Mutating a minibinder against the bacterial ribonuclease VapC

Target, ribonuclease VapC: MQFMLDTNICIYIIKKHPIQVEKRFKAFKPFHIGISAITLAELEYGVAKSGRPEQNRDALIGFLSPLEIAVFDDLAAFHYGEVRISLEKAGNPIGSMDLMIASHARSLSVPLVTNNVREFEKVPGLKVENWI

Starting minibinder: MDKILVAIYRMIQSKKLRKKYLSLIRSYKGDKKELFEEIKSYGEENPDAEPFAYLAEYYGDEFLDKLIEVFKELDKEEQ

This is the structural model for those sequences.
Amino acid sequence: MQFMLDTNICIYIIKKHPIQVEKRFKAFKPFHIGISAITLAELEYGVAKSGRPEQNRDALIGFLSPLEIAVFDDLAAFHYGEVRISLEKAGNPIGSMDLMIASHARSLSVPLVTNNVREFEKVPGLKVENWI
Amino acid sequence: MDKILVAIYRMIQSKKLRKKYLSLIRSYKGDKKELFEEIKSYGEENPDAEPFAYLAEYYGDEFLDKLIEVFKELDKEEQ
Repeated sequence: MQFMLDTNICIYIIKKHPIQVEKRFKAFKPFHIGISAITLAELEYGVAKSGRPEQNRDALIGFLSPLEIAVFDDLAAFHYGEVRISLEKAGNPIGSMDLMIASHARSLSVPLVTNNVREFEKVPGLKVENWI
Repeated sequence: MDKILVAIYRMIQSKKLRKKYLSLIRSYKGDKKELFEEIKSYGEENPDAEPFAYLAEYYGDEFLDKLIEVFKELDKEEQ
């Protein structure tokens, strides 16, 4: 894995808007881009609660096919504890799912691709890229 | 686990993709070039299938052999 995508970037790629995100995604080799299993859980929830879950699952299945899906392991959990306390001490809380995803990317030493740079740039030791 | 097999098993969870690819494998007579062209054509027709056409193009026979194996076994179970 060379890059990890956040949940919002995944939604943009699935919906093929904006086009520049889709073009960046398609420029990489299969399985060089990945997501956390935490991101997958959020995407699966989005499908399940949607008005067209069967149709939206088909789109999700296609999107996932060339991706690496990383397990949230004990190293990711260690980074979560370190990042969480660091952000709390700095007065810079972020959402719990975003915290898990950021900590996971940090544990793998890969950049997190997001359009929400202001939120994730607060995470110490995390590289952040914006493809928009 | 084999990332190609994982992708193929995830495809089977889609009723639409499973039905189409099963139809392609039922028509398959041993010509992998023809099978690839049908996969490519379907990926152009259906955006949800395009990533699998990309995998077939990138991995070539490695992808096609695994696809054929999985769907032939699926076809046996559905009969």

Every structure and binding outcome here was computed, and nothing was measured in the lab.

Step 1. D48L with F52T gave a far poorer predicted binder than the starting design. In the binder's fourth helix, Asp48 had rested against target Asp58 and Ala59, and Phe52 against target Ile61 and Ser65. Leucine removed a close pairing of negative charges, while threonine gave up a large hydrophobic ring. The variant could not be placed reliably on the target, so neither mutation could be singled out.

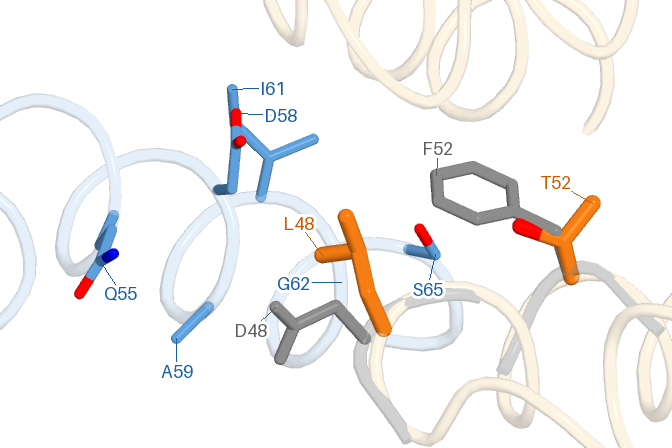
D48L and F52T near target Asp58, Ala59, Ile61 and Ser65, with old side chains gray, new ones orange and target residues blue, as in all the close-ups. Only one of the repeated predictions is pictured each time, with dashes for its possible hydrogen bonds; the text follows the consensus of the predictions, so the two can differ.

Step 2. R10F and L55F together were predicted to weaken binding greatly relative to the start. Arg10, in the binder's first helix, had lain along target Ile61 and Leu64, while Leu55, in the fourth, sat among target Pro30, Phe31, Ser65 and Pro66. No dependable binding mode emerged. A rigid ring may have been too bulky for Leu55's enclosed spot, or a poor substitute for arginine's flexible chain.

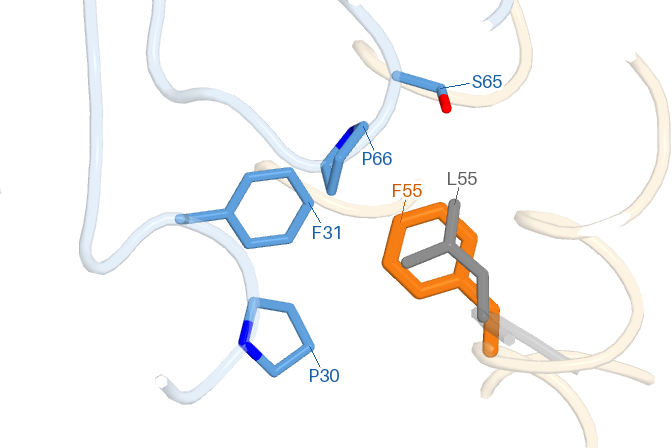
L55F with target Pro30, Phe31, Ser65 and Pro66.

Step 3. For A7H with P47A, the predicted effect was negative. The binder's Ala7, in the first helix, had touched target Ser65, whereas Pro47, in the fourth, had no consistent partner. The variant's placement was uncertain. Histidine could have crowded a space suited to a methyl group, though losing the proline might also have altered the helix.

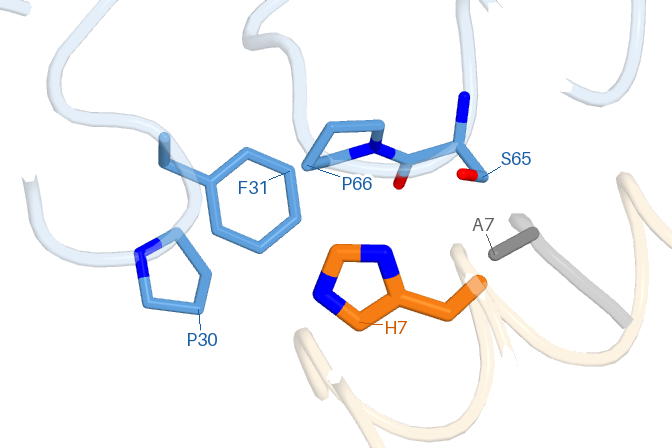
A7H beside target Pro30, Phe31, Ser65 and Pro66.

Step 4. Combining S14N and P51E produced a much poorer predicted binder. Ser14, in a binder loop, had hydrogen-bonded to target Asp58, and Pro51, in the fourth helix, had sat against target Gly62. With no trustworthy model of the complex, the cause stayed open. Asparagine may have missed serine's bonding geometry, or glutamate may have been unwelcome near the target's acidic residues.

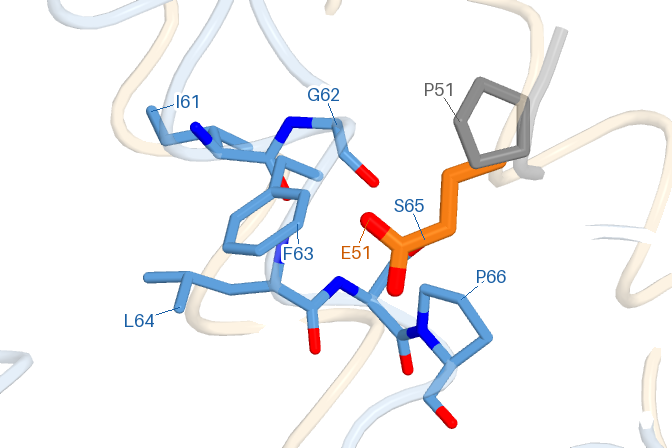
P51E near target Gly62, Ser65 and Pro66, with the variant overlaid on the earlier design's pose.

Step 5. A7L plus L55R was predicted to weaken binding sharply, and the starting design remained the best so far. Both original binder side chains had touched target Ser65, and both replacements were larger. Arginine also brought a charge to the nonpolar surface of target Pro30, Phe31 and Pro66. Crowding or charge burial was plausible, but the complex was too uncertain to show either.

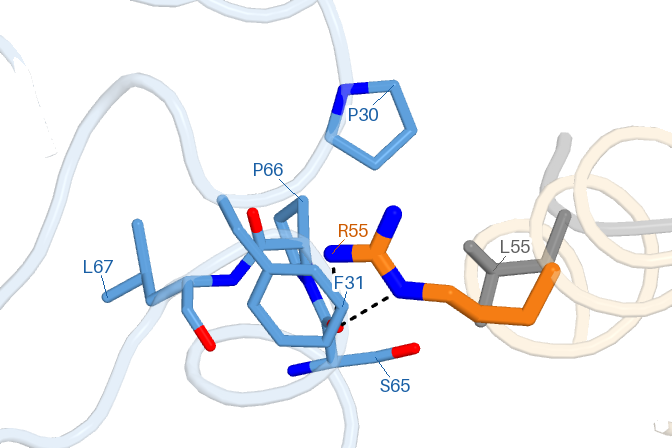
L55R among target Pro30, Phe31, Ser65, Pro66 and Leu67.

Step 6. Y54W was predicted to strengthen binding and was carried forward. Tyr54, in the binder's fourth helix, had reached only target Pro30. Tryptophan kept that contact and extended to target Phe25, Lys26 and Pro66, while the binder's Pro51 also met target Pro66. Since this mutation came alone, it could take the credit. The broader indole ring probably covered hydrophobic surface that tyrosine had left exposed.

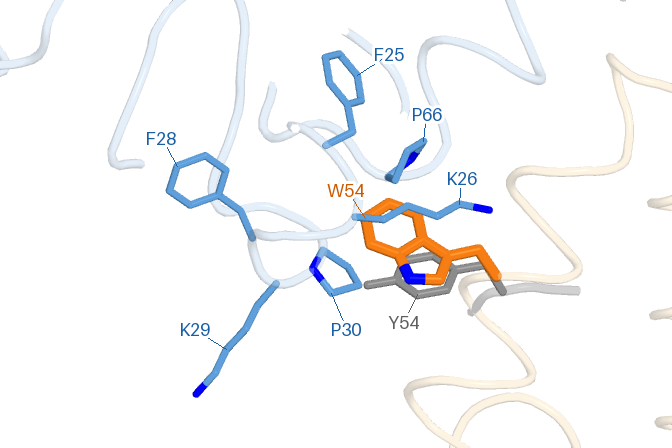
Y54W with target Phe25, Lys26, Pro30 and Pro66.

Step 7. F52N with Y58F left predicted binding about level with the Y54W design, so neither was kept. Binder Asn52 exchanged phenylalanine's contacts with target Ile61 and Ser65 for a hydrogen bond to Ser65. Binder Phe58 lay against target Lys29 and Pro30 just as tyrosine had, suggesting that the ring mattered more than the hydroxyl. Elsewhere, the binder's Ser14 settled against target Asp58 and Ile61, and its Lys16 against Asp58, which may have offset the lost packing.

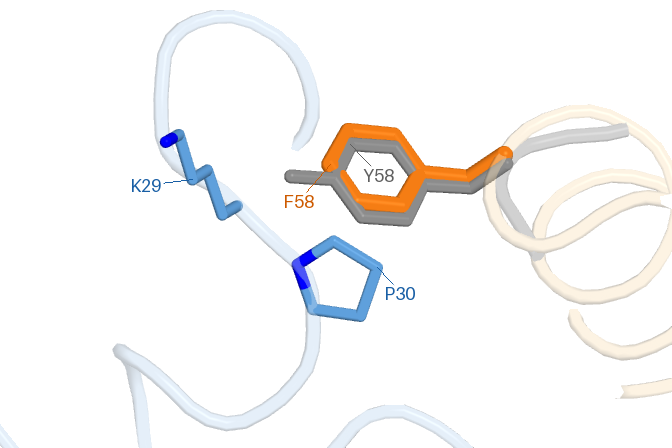
Y58F next to target Lys29 and Pro30.

Step 8. Y59N made a poorer predicted binder than the best design so far. The binder's Tyr59, in the fourth helix, had covered target Pro30 and Phe31, and asparagine held on to neither. Binder Ile4 picked up a contact with Phe31, but binder Pro51 lost target Pro66. A short, polar amide apparently could not replace an aromatic ring on this hydrophobic loop.

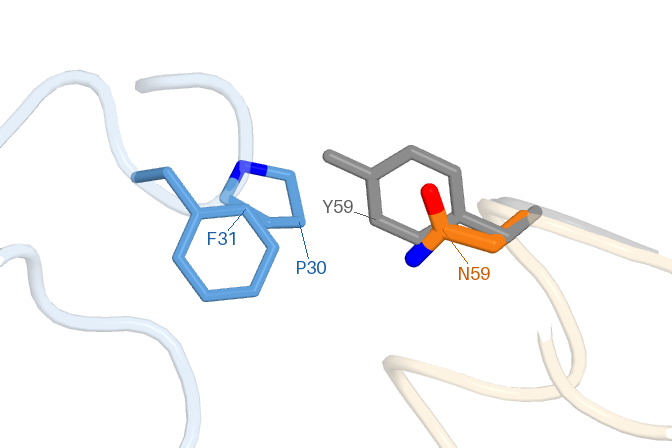
Y59N beside target Pro30 and Phe31.

Step 9. The predicted effect of D48L with P51V was strongly negative. Binder Leu48 still touched target Asp58 but lost Ala59, and binder Val51 lay against target Ser65 and Pro66, no longer meeting Gly62. The disturbance spread: binder Arg10 left target Ile61, and binder Leu55 left target Phe31 and Pro66. Branched side chains may have shifted how the helix sat. D48L had now appeared in two much poorer predicted binders, though never alone.

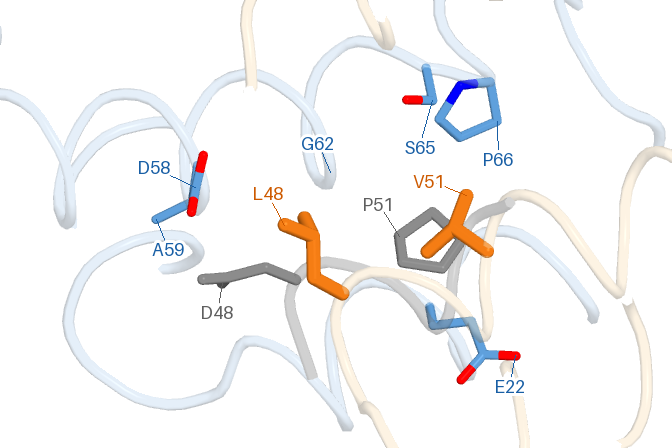
P51V and D48L near target Asp58, Ala59, Gly62, Ser65 and Pro66.

Step 10. F52M and L55I were jointly predicted to weaken binding. Binder Ile55 kept all of leucine's partners, while Met52 retained target Ser65 but lost Ile61. The binder's Arg10 also left Ile61, instead touching target Ile69 and hydrogen-bonding to the backbone of target Leu64, and its Ala7 reached target Phe31. Uncovering Ile61 may have been costly, as may isoleucine's lower preference for helices. The contacts did not separate these possibilities.

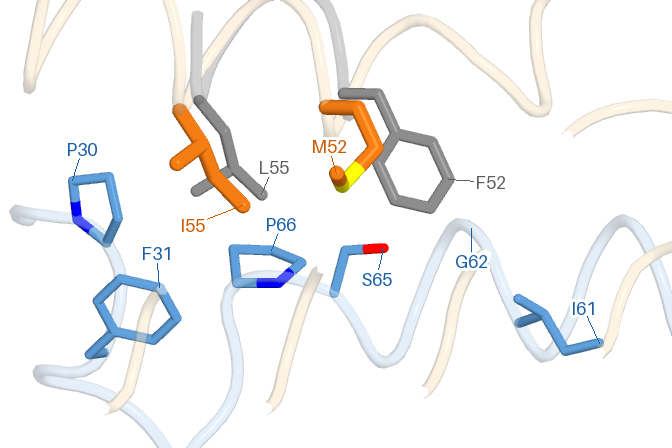
L55I and F52M with target Pro30, Phe31, Ile61, Ser65 and Pro66.

Step 11. A7S with P51R gave a better predicted binder, and both joined Y54W in the best design so far. Where alanine had simply touched target Ser65, binder Ser7 hydrogen-bonded to its backbone and contacted target Phe31. Serine added a hydroxyl with little bulk, unlike the histidine and leucine tried earlier. Binder Arg51 gave up target Gly62, kept Pro66 and brought a positive charge toward target Glu22. That may have helped, although the binder's Glu50 lost a salt bridge to target Lys26 and ended up near Glu22 itself. Neither mutation was tested alone.

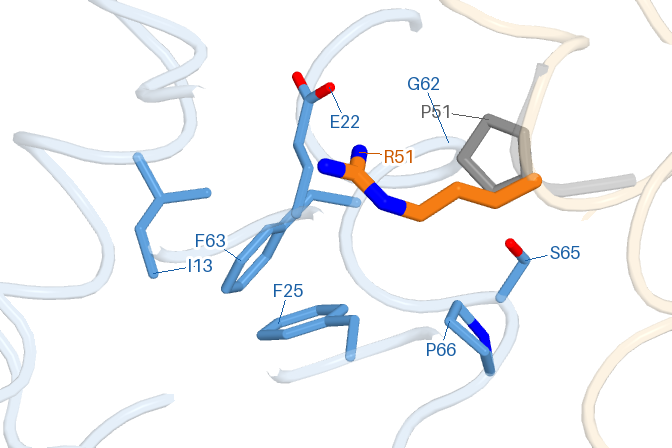
P51R near target Glu22, Phe25, Gly62, Phe63 and Pro66.

Step 12. K15R made no appreciable difference to predicted binding and was not kept. Lys15, in the binder's second helix, had only grazed target Glu54 and Asp58, whereas arginine formed a salt bridge with Glu54. Charge pairs at the edge of an interface often contribute little because water competes for both partners, which may have been the case here.

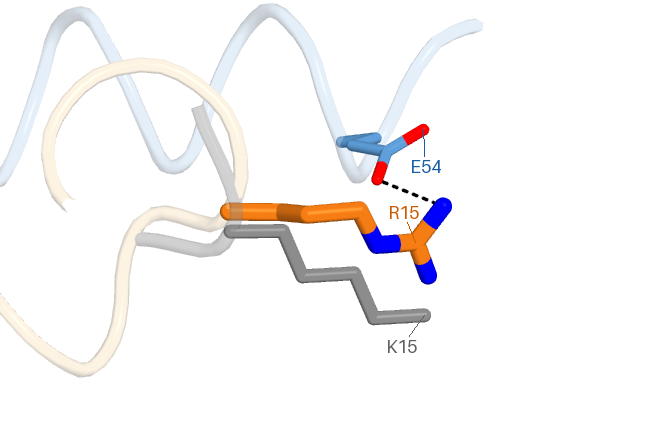
K15R beside target Glu54.

Step 13. With R18K and S41K, the predicted effect was neutral, and the best design so far stood. These positions, in the binder's second and third helices, had no lasting contact with the target before or after. Lysine suits exposed helical sites, and the extra positive charge was presumably too remote to matter.

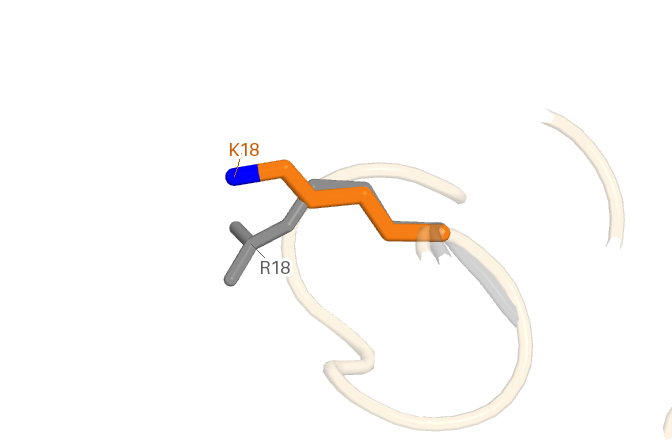
R18K, with no target residue close enough to draw.

Step 14. L17F with F36L was predicted to strengthen binding, and both were carried forward. Leu17, in the binder's second helix, had just brushed target Ile61, but phenylalanine lay against both Ile61 and Asp58. Binder position 36, in the third helix, stayed clear of the target with either residue. Binder Met11 gained target Ile61, Arg51 gained target Phe63, and Asp48 no longer held its charge close to target Asp58. In exchange, binder Phe52 lost target Ile61 and Leu55 lost target Ser65. The new ring offered the more direct explanation, but F36L may have helped by adjusting the binder's fold.

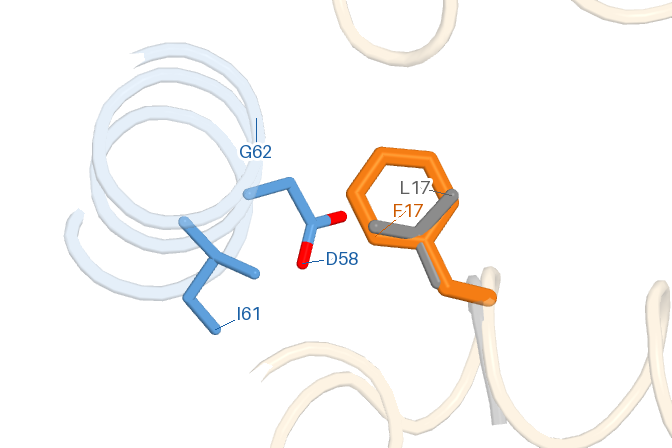
L17F against target Asp58, Ile61 and Gly62.

Step 15. K3P and K15P gave neither a better nor a poorer predicted binder than the step 14 design, and were dropped. Lys3, near the start of the binder's first helix, had touched target Phe31 and formed a salt bridge with target Glu68. Proline kept only Phe31. At binder position 15, a faint contact with target Glu54 disappeared. Both positions lay near helix beginnings, where proline is most easily tolerated.

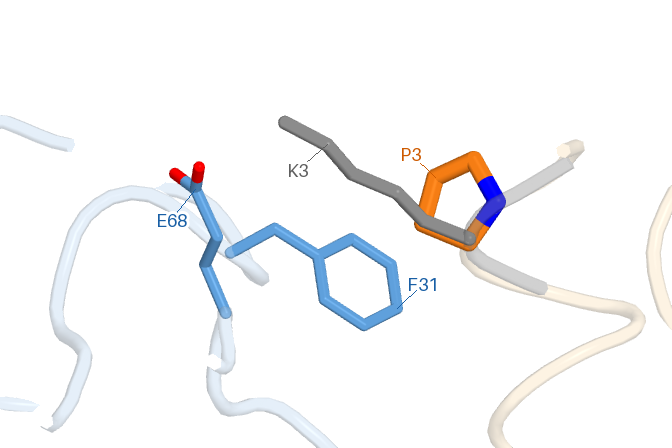
K3P with target Phe31 and Glu68.

Step 16. Predicted binding was essentially unchanged by S27K, which was not adopted. Neither serine nor lysine at this site in the binder's second helix engaged the target, so the added charge had no evident partner.

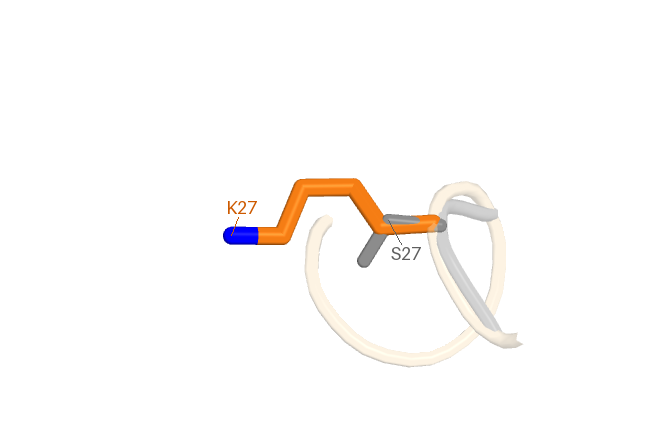
S27K, with no target residue within drawing range.

Step 17. I25V with P47E had a neutral predicted effect, leaving the best design so far in place. Binder position 25, in the second helix, remained away from the interface. Glu47 rested against target His17, which the binder's proline had scarcely reached. Glutamate can pair with histidine, but this peripheral contact seemed to add little.

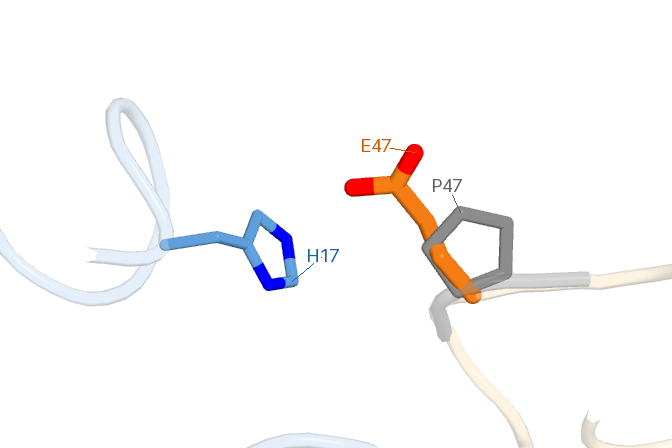
P47E next to target His17.

Step 18. R18K on its own was predicted neither to strengthen nor to weaken binding, and was set aside. It exchanged one positive binder side chain for another at a site out of the target's reach, in keeping with step 13.

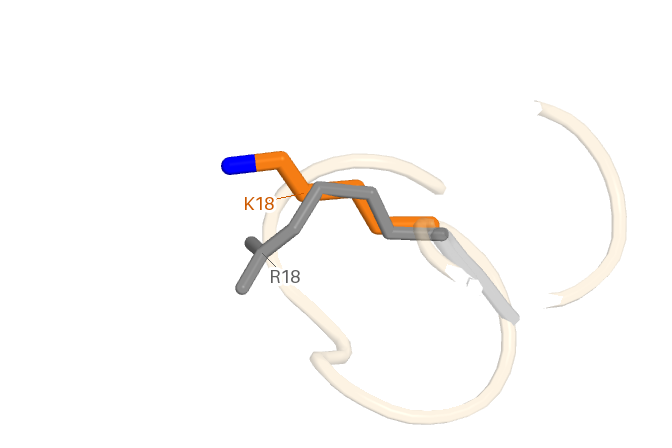
R18K, shown without target residues because none lies close enough.

Step 19. K3P alone left predicted binding about the same and was not retained. Binder Pro3 again kept target Phe31 while losing the salt bridge to target Glu68. With the mutation isolated, that charge pair looked dispensable, perhaps because it was exposed to water.

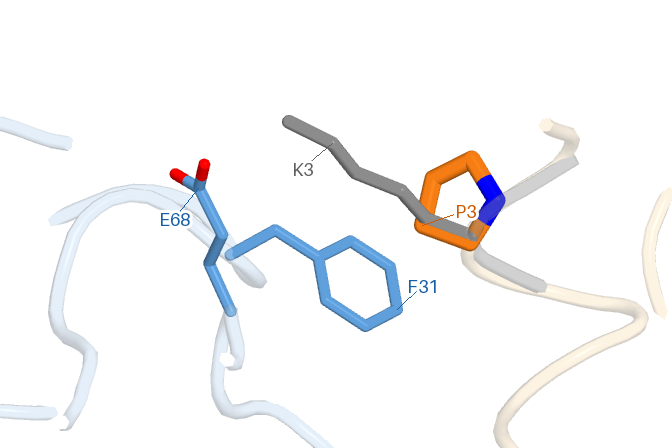
K3P beside target Phe31 and Glu68.

The best design overall came from step 14 and carried A7S, L17F, F36L, P51R and Y54W. It was a far better predicted binder than the start, with a confidently modelled interface.

Final minibinder: MDKILVSIYRMIQSKKFRKKYLSLIRSYKGDKKELLEEIKSYGEENPDAERFAWLAEYYGDEFLDKLIEVFKELDKEEQ

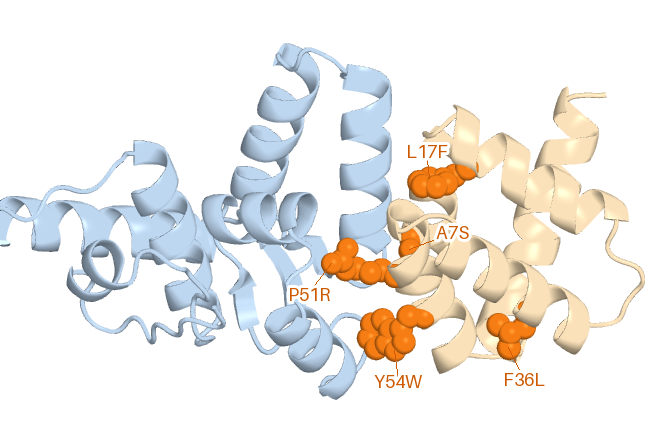
The whole final complex, with the target pale blue, the binder pale orange and side chains that differ from the start as orange spheres.

Against this target, the predictions favor aromatic cover for the hydrophobic surface around Pro30. The clearest evidence came from single mutations: tryptophan at binder position 54, reaching target Phe25, Lys26, Pro30 and Pro66, was preferred to tyrosine, and tyrosine at 59, over target Pro30 and Phe31, was preferred to asparagine. Binder position 58 appeared to accept either tyrosine or phenylalanine. Leucine was the safest choice at 55, although its replacements were all tried in pairs.

Around target Asp58 and Ile61, the predictions favor phenylalanine at binder position 17, with Arg10 and Met11 also covering Ile61. In the final model, binder Ser14 and Lys16 gave target Asp58 a hydrogen bond and a salt bridge, and binder Gln13 hydrogen-bonded to target Arg57. The favored design also had a small serine at 7, bonding to the backbone of target Ser65, and an arginine at 51, which lay against target Phe63 and Pro66 and formed a salt bridge with Glu22. Support for positions 7, 17 and 51 came from paired mutations.

On similarly paired evidence, the predictions argue against bulky residues at binder position 7, phenylalanine, arginine or isoleucine at 55, glutamate or valine at 51, and leucine at 48. Peripheral salt bridges to target Glu54 or Glu68 and surface changes away from the interface made little predicted difference, so the models favor concentrating on the fit around target Pro30, Phe31, Ile61 and Pro66.